A nanobody against Lsr2 from Serinibacter arcticus

The target is the histone-like protein Lsr2 of Serinibacter arcticus. Its site combines loop residues L6 to I10, V12 and G31 with a helical stretch from R32 to I41, mixing acidic, polar and hydrophobic side chains.

Target sequence: MKVDDLDPSIDVDVRTVTFAYEGTEYEIDLGRSNREALAEILADYVDAGRPTRGPAATTRRARARAEAAEIRAWAAAHGIELSDRGRLPARVRARYESERAH

Starting nanobody: QVQLVESGGGLVQAGGSLRLSCAASERTSNIGDMGWFRQAPGKEREFVAAISLESGRTDYADSVKGRFTISRDNNKNTISLQMNSLKPEDTAVYYCAARLINLADLSTGPWDHWGQGTQVTVSS

Structure prediction before any mutation:
Amino acid sequence: MKVDDLDPSIDVDVRTVTFAYEGTEYEIDLGRSNREALAEILADYVDAGRPTRGPAATTRRARARAEAAEIRAWAAAHGIELSDRGRLPARVRARYESERAH
Amino acid sequence: QVQLVESGGGLVQAGGSLRLSCAASERTSNIGDMGWFRQAPGKEREFVAAISLESGRTDYADSVKGRFTISRDNNKNTISLQMNSLKPEDTAVYYCAARLINLADLSTGPWDHWGQGTQVTVSS
């Protein structure tokens, strides 16, 4: 039976939660109250942060791929030859962004 | 943001009783622990009592054990302090405190939110 690691008197609805800080990953067992408190404390950081693992990171990577494809399509429409592989040249991305900004 | 409002302070003769209440604002996240501290003139603020709103577990300063009882309301985020057998030494401003997390040690901090305080005066 799991107990809350911050308050071991809590032994109901205790679940393992993971978090990472400065390159170290942690597991902690928390009851519902302490899981909600952790979420509240972290809310602004999560909102401002860039996820690197999990479903949100998968979505971020998918958006990056879609943007790269859009830039390649735009480049093709403007007669700019690009490799099918590798990073987009910085000057091509900058030109694309400049024209979209207005 | 948690806002705490104390009530129930006043003047009472030694041996008497008072009941303090503290309510947290309804816009708050779940609060984990709540407690009472007091500060007499010229003294440091000291721990009186605390309770886990999740488990109901309590802790008391040695000086108030057996005389004071902290309790939580069935509604969330409200606590009371029943103070019996009051002594002149109990005279102080009593502050409500709250924190979002539940911790094993109720008598130590940190505490995230504090009320404005309510005066308790015990005359001899």
């Amino acid at each position: 039976m799991k107990v809350d690691d911050l308050d071991p008197s809590i032994d109901v609805d205790v679940r393992t939660v993971t978090f990472a800080y400065e390159g170290t990953e942690y597991e902690i067992d928390l009851g519902r109250s302490n899981r909600e408190a952790l979420a509240e404390i972290l809310a602004d950081y999560v909102d401002a942060g860039r996820p690197t693992r999990g479903p949100a990171a998968t979505t971020r990577r998918a958006r990056a791929r879609a943007e790269a494809a859009e830039i390649r399509a735009w480049a093709a429409a403007h007669g700019i030859e690009l490799s099918d592989r590798g990073r987009l040249p910085a000057r091509v991305r900058a030109r694309y962004e400049s024209e979209r900004a207005h | 943001q948690v806002q705490l409002v104390e009530s129930g302070g006043g003047l009472v003769q030694a041996g008497g009783s008072l009941r303090l209440s503290c309510a947290a604002s309804e816009r708050t996240s779940n609060i984990g622990d709540m407690g009472w501290f007091r500060q007499a003139p010229g003294k440091e603020r000291e721990f009186v009592a605390a309770i886990s709103l999740e488990s109901g577990r309590t802790d008391y300063a040695d000086s108030v054990k057996g005389r004071f009882t902290i309790s939580r309301d069935n509604n969330k985020n409200t606590i009371s302090l029943q103070m019996n057998s009051l002594k002149p030494e109990d005279t102080a401003v009593y502050y409500c405190a709250a924190r979002l997390i539940n911790l094993a040690d109720l008598s130590t901090g940190p505490w995230d939110h504090w009320g404005q305080g309510t005066q308790v005066t015990v005359s001899s």

All structures and outcomes here come from computation, and no affinity has been measured. Numbering runs sequentially along each chain, without an antibody scheme.

At the start, the binder's CDR1 hydrogen-bonds to target E36 and E40, CDR2 meets D7, S9, I10 and S33, and CDR3 spans both loop and helix. Each design modifies the current lead, initially this nanobody.

The first design swaps N to Q at position 102 and L to R at position 103, in CDR3. Predicted affinity falls below the current lead's. Binder N102 lies against target D7 and I10 and hydrogen-bonds to S33 and N34, while L103 rests on L6. The variant has no reliable placement, so neither swap can be singled out.

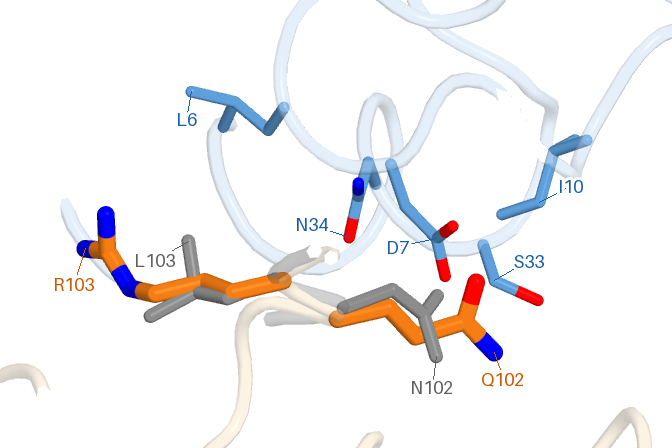
Positions 102 (N to Q) and 103 (L to R) near target L6, D7, I10, S33 and N34, with old side chains gray, new ones orange and the target blue. In every panel, a dashed line is a polar contact in that particular model; some don't hold up in repeat predictions, and the text doesn't count them.

The next swaps are L to R at position 53, S to N at position 55 and L to R at position 103. The modelled interaction is stronger, and all three enter the current lead. In CDR2, L53 has no lasting contact, whereas R53 forms a salt bridge with target E36, despite the like charge of R32 nearby. N55 keeps the hydrogen bond to target S9 and adds one to its backbone. R103 only grazes L6 and D7, while binder L100 and I101 gain contact with I41. The new polar bonds plausibly help, though no swap is isolated.

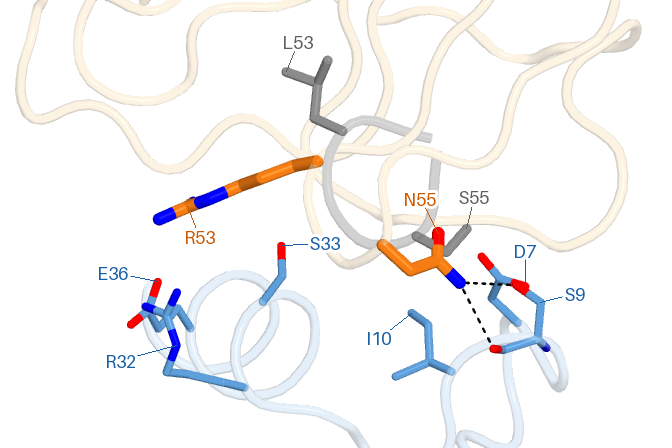
Positions 55 (S to N) and 53 (L to R) beside target S9, R32 and E36.

With S to W at position 29, E to W at position 54 and A to N at position 104, the hold is expected to loosen greatly. In the current lead, S29 has no regular partner, E54 lies against target I10, and A104 bonds backbone to backbone with L6. The variant finds no dependable orientation, perhaps because the larger side chains crowd the interface.

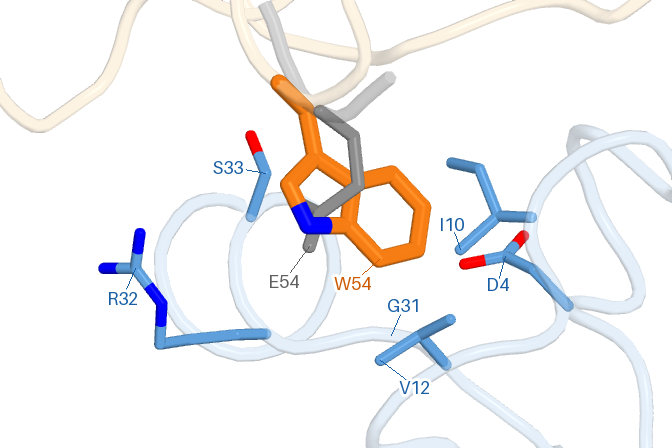
E to W at position 54, overlaid on the lead's pose near target I10, R32 and S33.

For N to E at position 30 with R to Q at position 103, computed affinity drops sharply. Binder N30 skims the target helix, including E36 and E40, and R103 lies near D7. No trustworthy complex emerges. Adding negative charge and removing positive charge may both be unwelcome beside these acids.

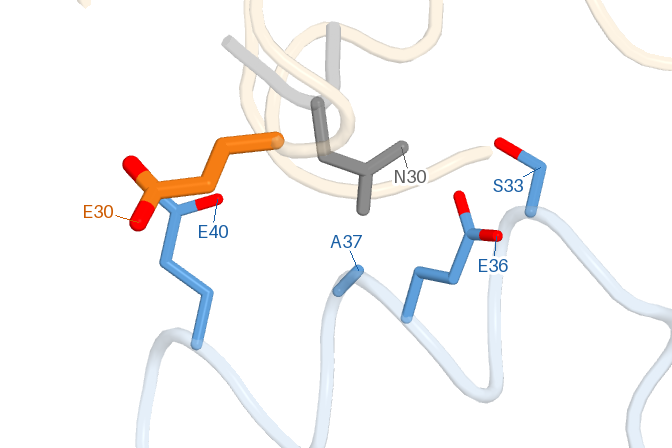
N to E at position 30, overlaid on the lead's pose by target E36 and E40.

Swapping I to T at position 31, L to D at position 100 and R to L at position 103 makes the predicted interaction much weaker. Binder I31 and R103 have little or no contact, but L100 covers target A37, E40 and I41. The variant's placement is uncertain; a carboxylate would seem ill suited to this partly hydrophobic, partly acidic patch.

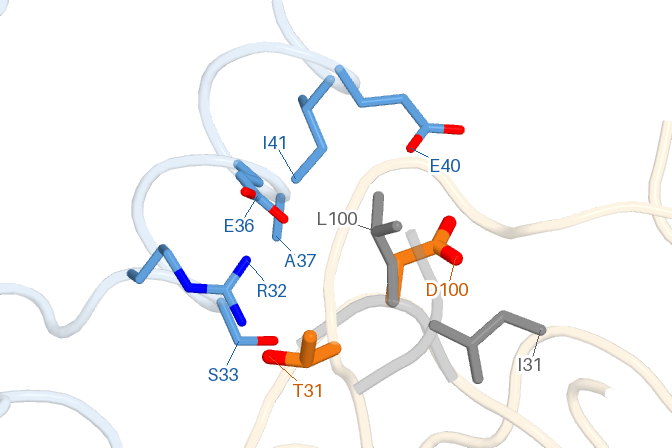
Positions 100 (L to D) and 31 (I to T), overlaid on the lead's pose near target A37, E40 and I41.

Given S to D at position 29, N to Y at position 30 and N to L at position 55, the modelled grip slackens severely. No convincing arrangement results. Leucine cannot make the side-chain hydrogen bonds that N55 offers target S9, and the CDR1 swaps bring charge and bulk toward an acidic helix, so several causes are possible.

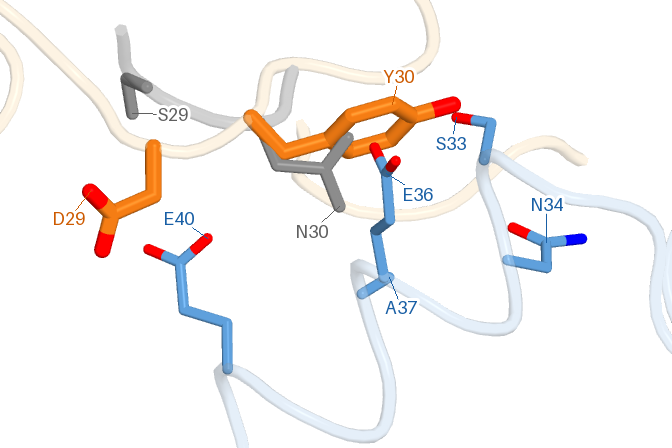
Positions 30 (N to Y) and 29 (S to D), overlaid on the lead's pose near target E36 and E40.

Under L to I at position 100 and R to F at position 103, predicted affinity declines, and the binder's position becomes unclear. Isoleucine keeps the hydrophobicity of L100 but branches nearer the backbone, which may fit target A37, E40 and I41 less well. Losing the charge of R103 near D7 could equally be responsible.

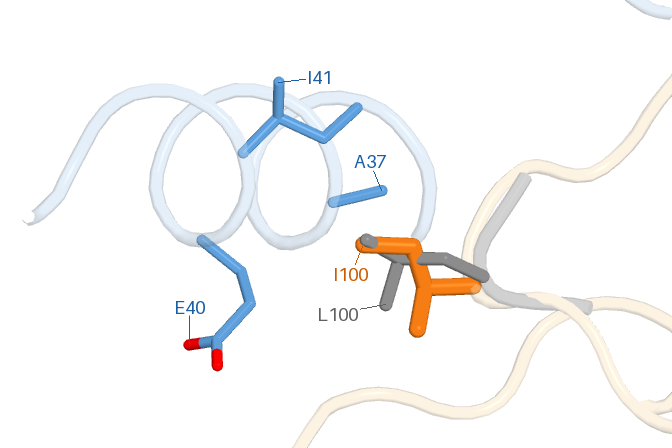
L to I at position 100, facing target A37, E40 and I41.

Pairing S to D at position 29 with R to K at position 103 leaves the computed interaction far weaker, without a credible docking. Neither original residue makes substantial contact, so contacts explain little. Since lysine preserves the charge, suspicion falls on D29, shared with an earlier large loss, but it is never tested alone.

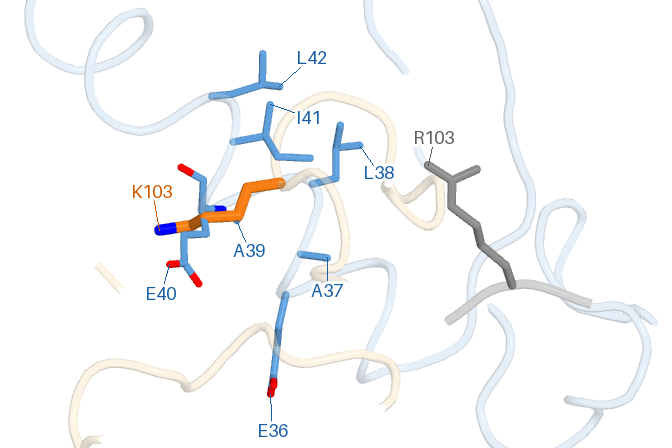
R to K at position 103, overlaid on the lead's pose, with target E36 to L42 drawn.

If CDR2 takes S to L at position 52 and R to Y at position 53, the hold is predicted to loosen markedly. Binder S52 just brushes target D7, and R53 pairs with E36. The variant is not placed with confidence; tyrosine cannot supply that salt bridge, and leucine may crowd D7.

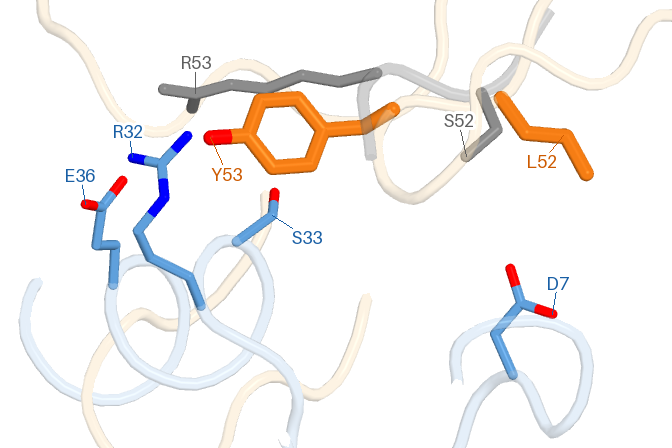
Positions 53 (R to Y) and 52 (S to L), overlaid on the lead's pose near target D7 and E36.

After I to T at position 31 and E to G at position 54, expected affinity is greatly diminished, and no clear binding mode remains. Binder I31 has no consistent target contact. Glycine removes the side chain that meets target I10 and may make CDR2 too flexible.

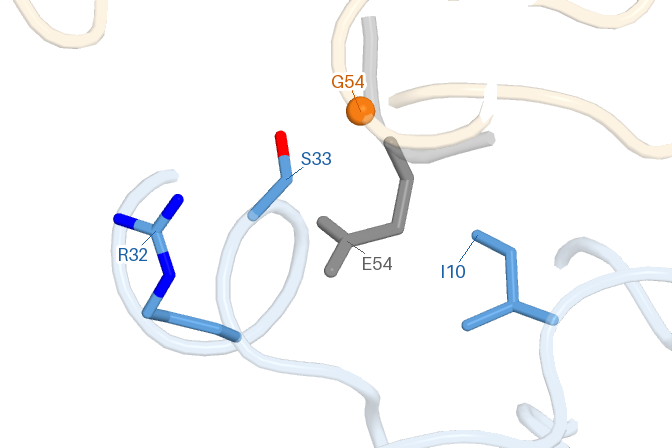
E to G at position 54, overlaid on the lead's pose beside target I10, R32 and S33.

Swapping N to S at position 55 and R to N at position 57 makes the modelled interaction much weaker, leaving its geometry unresolved. Both original residues hydrogen-bond to target S9, and R57 forms a salt bridge with D7. Serine served at position 55 in the starting nanobody, so the lost charge is the likelier cause.

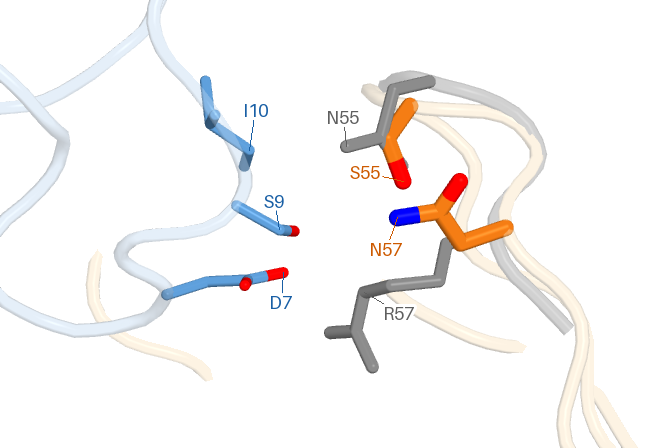
Positions 57 (R to N) and 55 (N to S), overlaid on the lead's pose by target D7, S9 and I10.

With R to K at position 57 and N to Q at position 102, the predicted hold tightens greatly, and this design becomes the current lead. K57 keeps the salt bridge to target D7 but lets go of S9. Q102 trades side-chain hydrogen bonds with S33 and N34 for one with D7, retaining the I10 contact and a backbone hydrogen bond with N34. Binder L100 loses touch with A37 and I41. Glutamine's extra reach may help, but Q102 and R103 also appeared together in the first design, so their value seems to depend on the CDR2 around them.

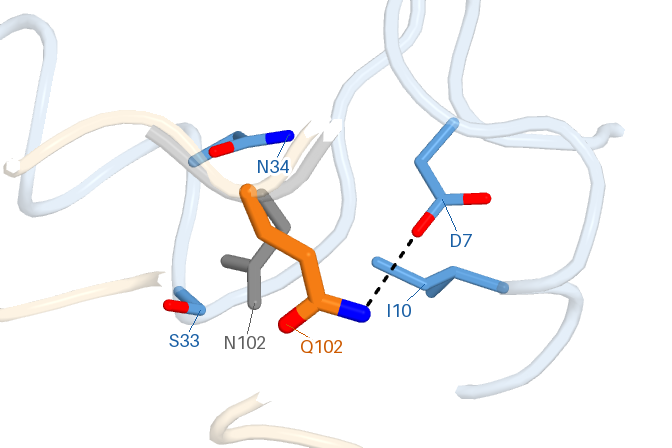
N to Q at position 102 among target D7, I10, S33 and N34.

For S to F at position 29 and S to R at position 107, computed affinity is about unchanged. Neither position engages the target steadily, before or after, and the swaps are not kept.

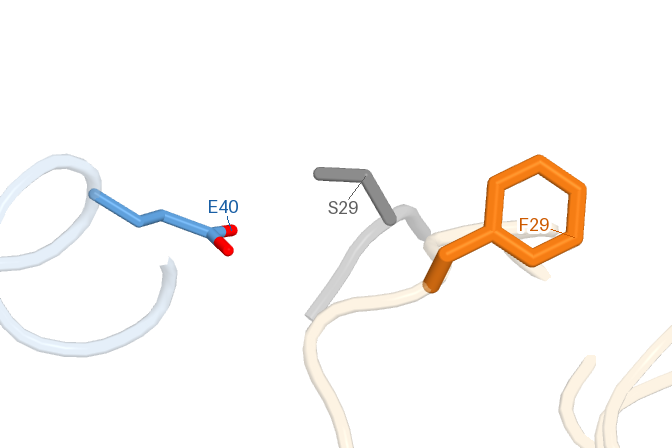
S to F at position 29, with target E40.

Swapping S to P at position 29 and I to F at position 31 makes the predicted interaction stronger, and both join the current lead. Unlike the serine, P29 rests against target E40, and binder R53 gains a hydrogen bond to S33. Position 31 still lacks a steady partner. Proline may stiffen CDR1 usefully, or phenylalanine may support the loop from within.

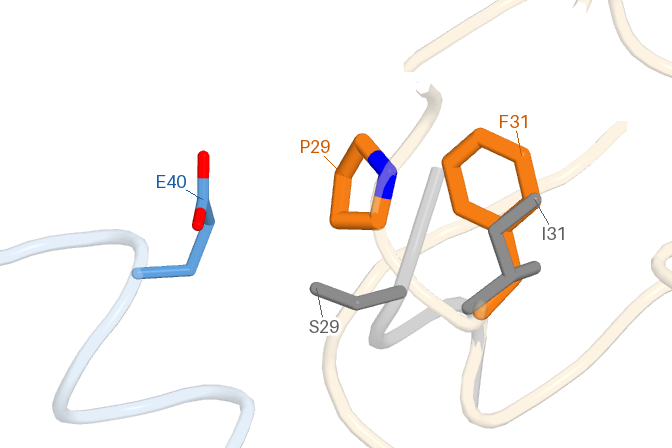
Positions 29 (S to P) and 31 (I to F), with target E40.

Given N to P at position 30 and Q to V at position 102, the modelled hold loosens drastically. P30 gives up a faint contact with target E36. V102 still lies against D7 and I10 and keeps the backbone bond with N34, but cannot hydrogen-bond to D7. Binder N55 also loses its bond to the S9 backbone. Hydrophobic contact may not make up for these bonds, though a second proline could also distort CDR1.

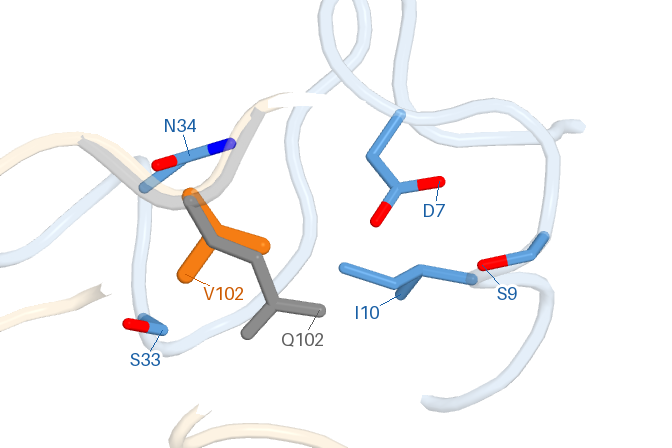
Q to V at position 102 near target D7, S9, I10 and N34.

With P to K at position 29 and Q to W at position 102, predicted affinity falls steeply, and no reliable complex forms. Lysine replaces the ring that meets target E40, and tryptophan may be too large for the space between D7, I10 and N34.

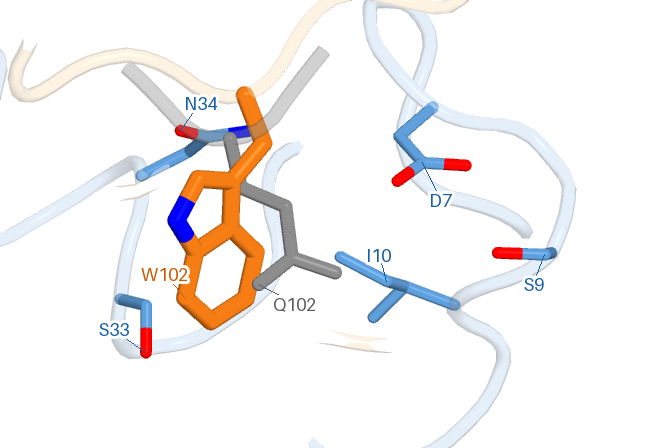
Q to W at position 102 near target D7, S9, I10 and N34.

The best design carries P29, F31, R53, N55, K57, Q102 and R103. It is predicted to bind far better than the start, with moderate confidence in its interface.

Final nanobody: QVQLVESGGGLVQAGGSLRLSCAASERTPNFGDMGWFRQAPGKEREFVAAISRENGKTDYADSVKGRFTISRDNNKNTISLQMNSLKPEDTAVYYCAARLIQRADLSTGPWDHWGQGTQVTVSS

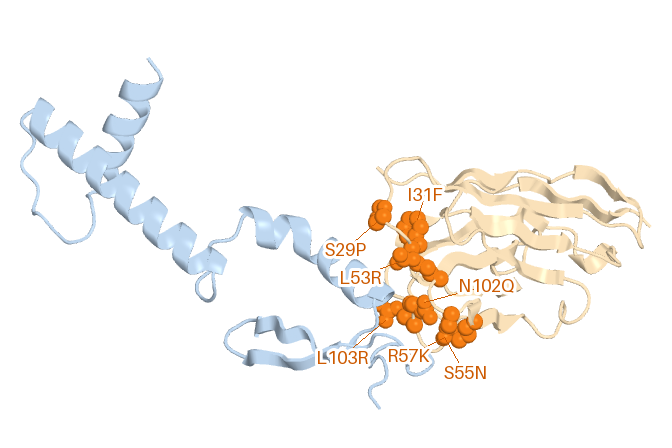
The final complex, target pale blue and binder pale orange, with side chains that differ from the start as orange spheres.

The predictions favor positive charges facing this target's acids, with binder K57 at D7 and R53 at E36. They favor amides at positions 55 and 102, bonding to target S9 and D7, and retention of E54 against I10 and the backbone of R32 and S33. Binder P29 and L100 meet E40, hydrophobic I101 covers L6 and I41, and A104 bonds to the L6 backbone. They disfavor new acids at positions 29, 30 and 100, neutral residues at 53 and 57, glycine or tryptophan at 54, and valine or tryptophan at 102. Every swap was tested alongside others, so these preferences remain inferences.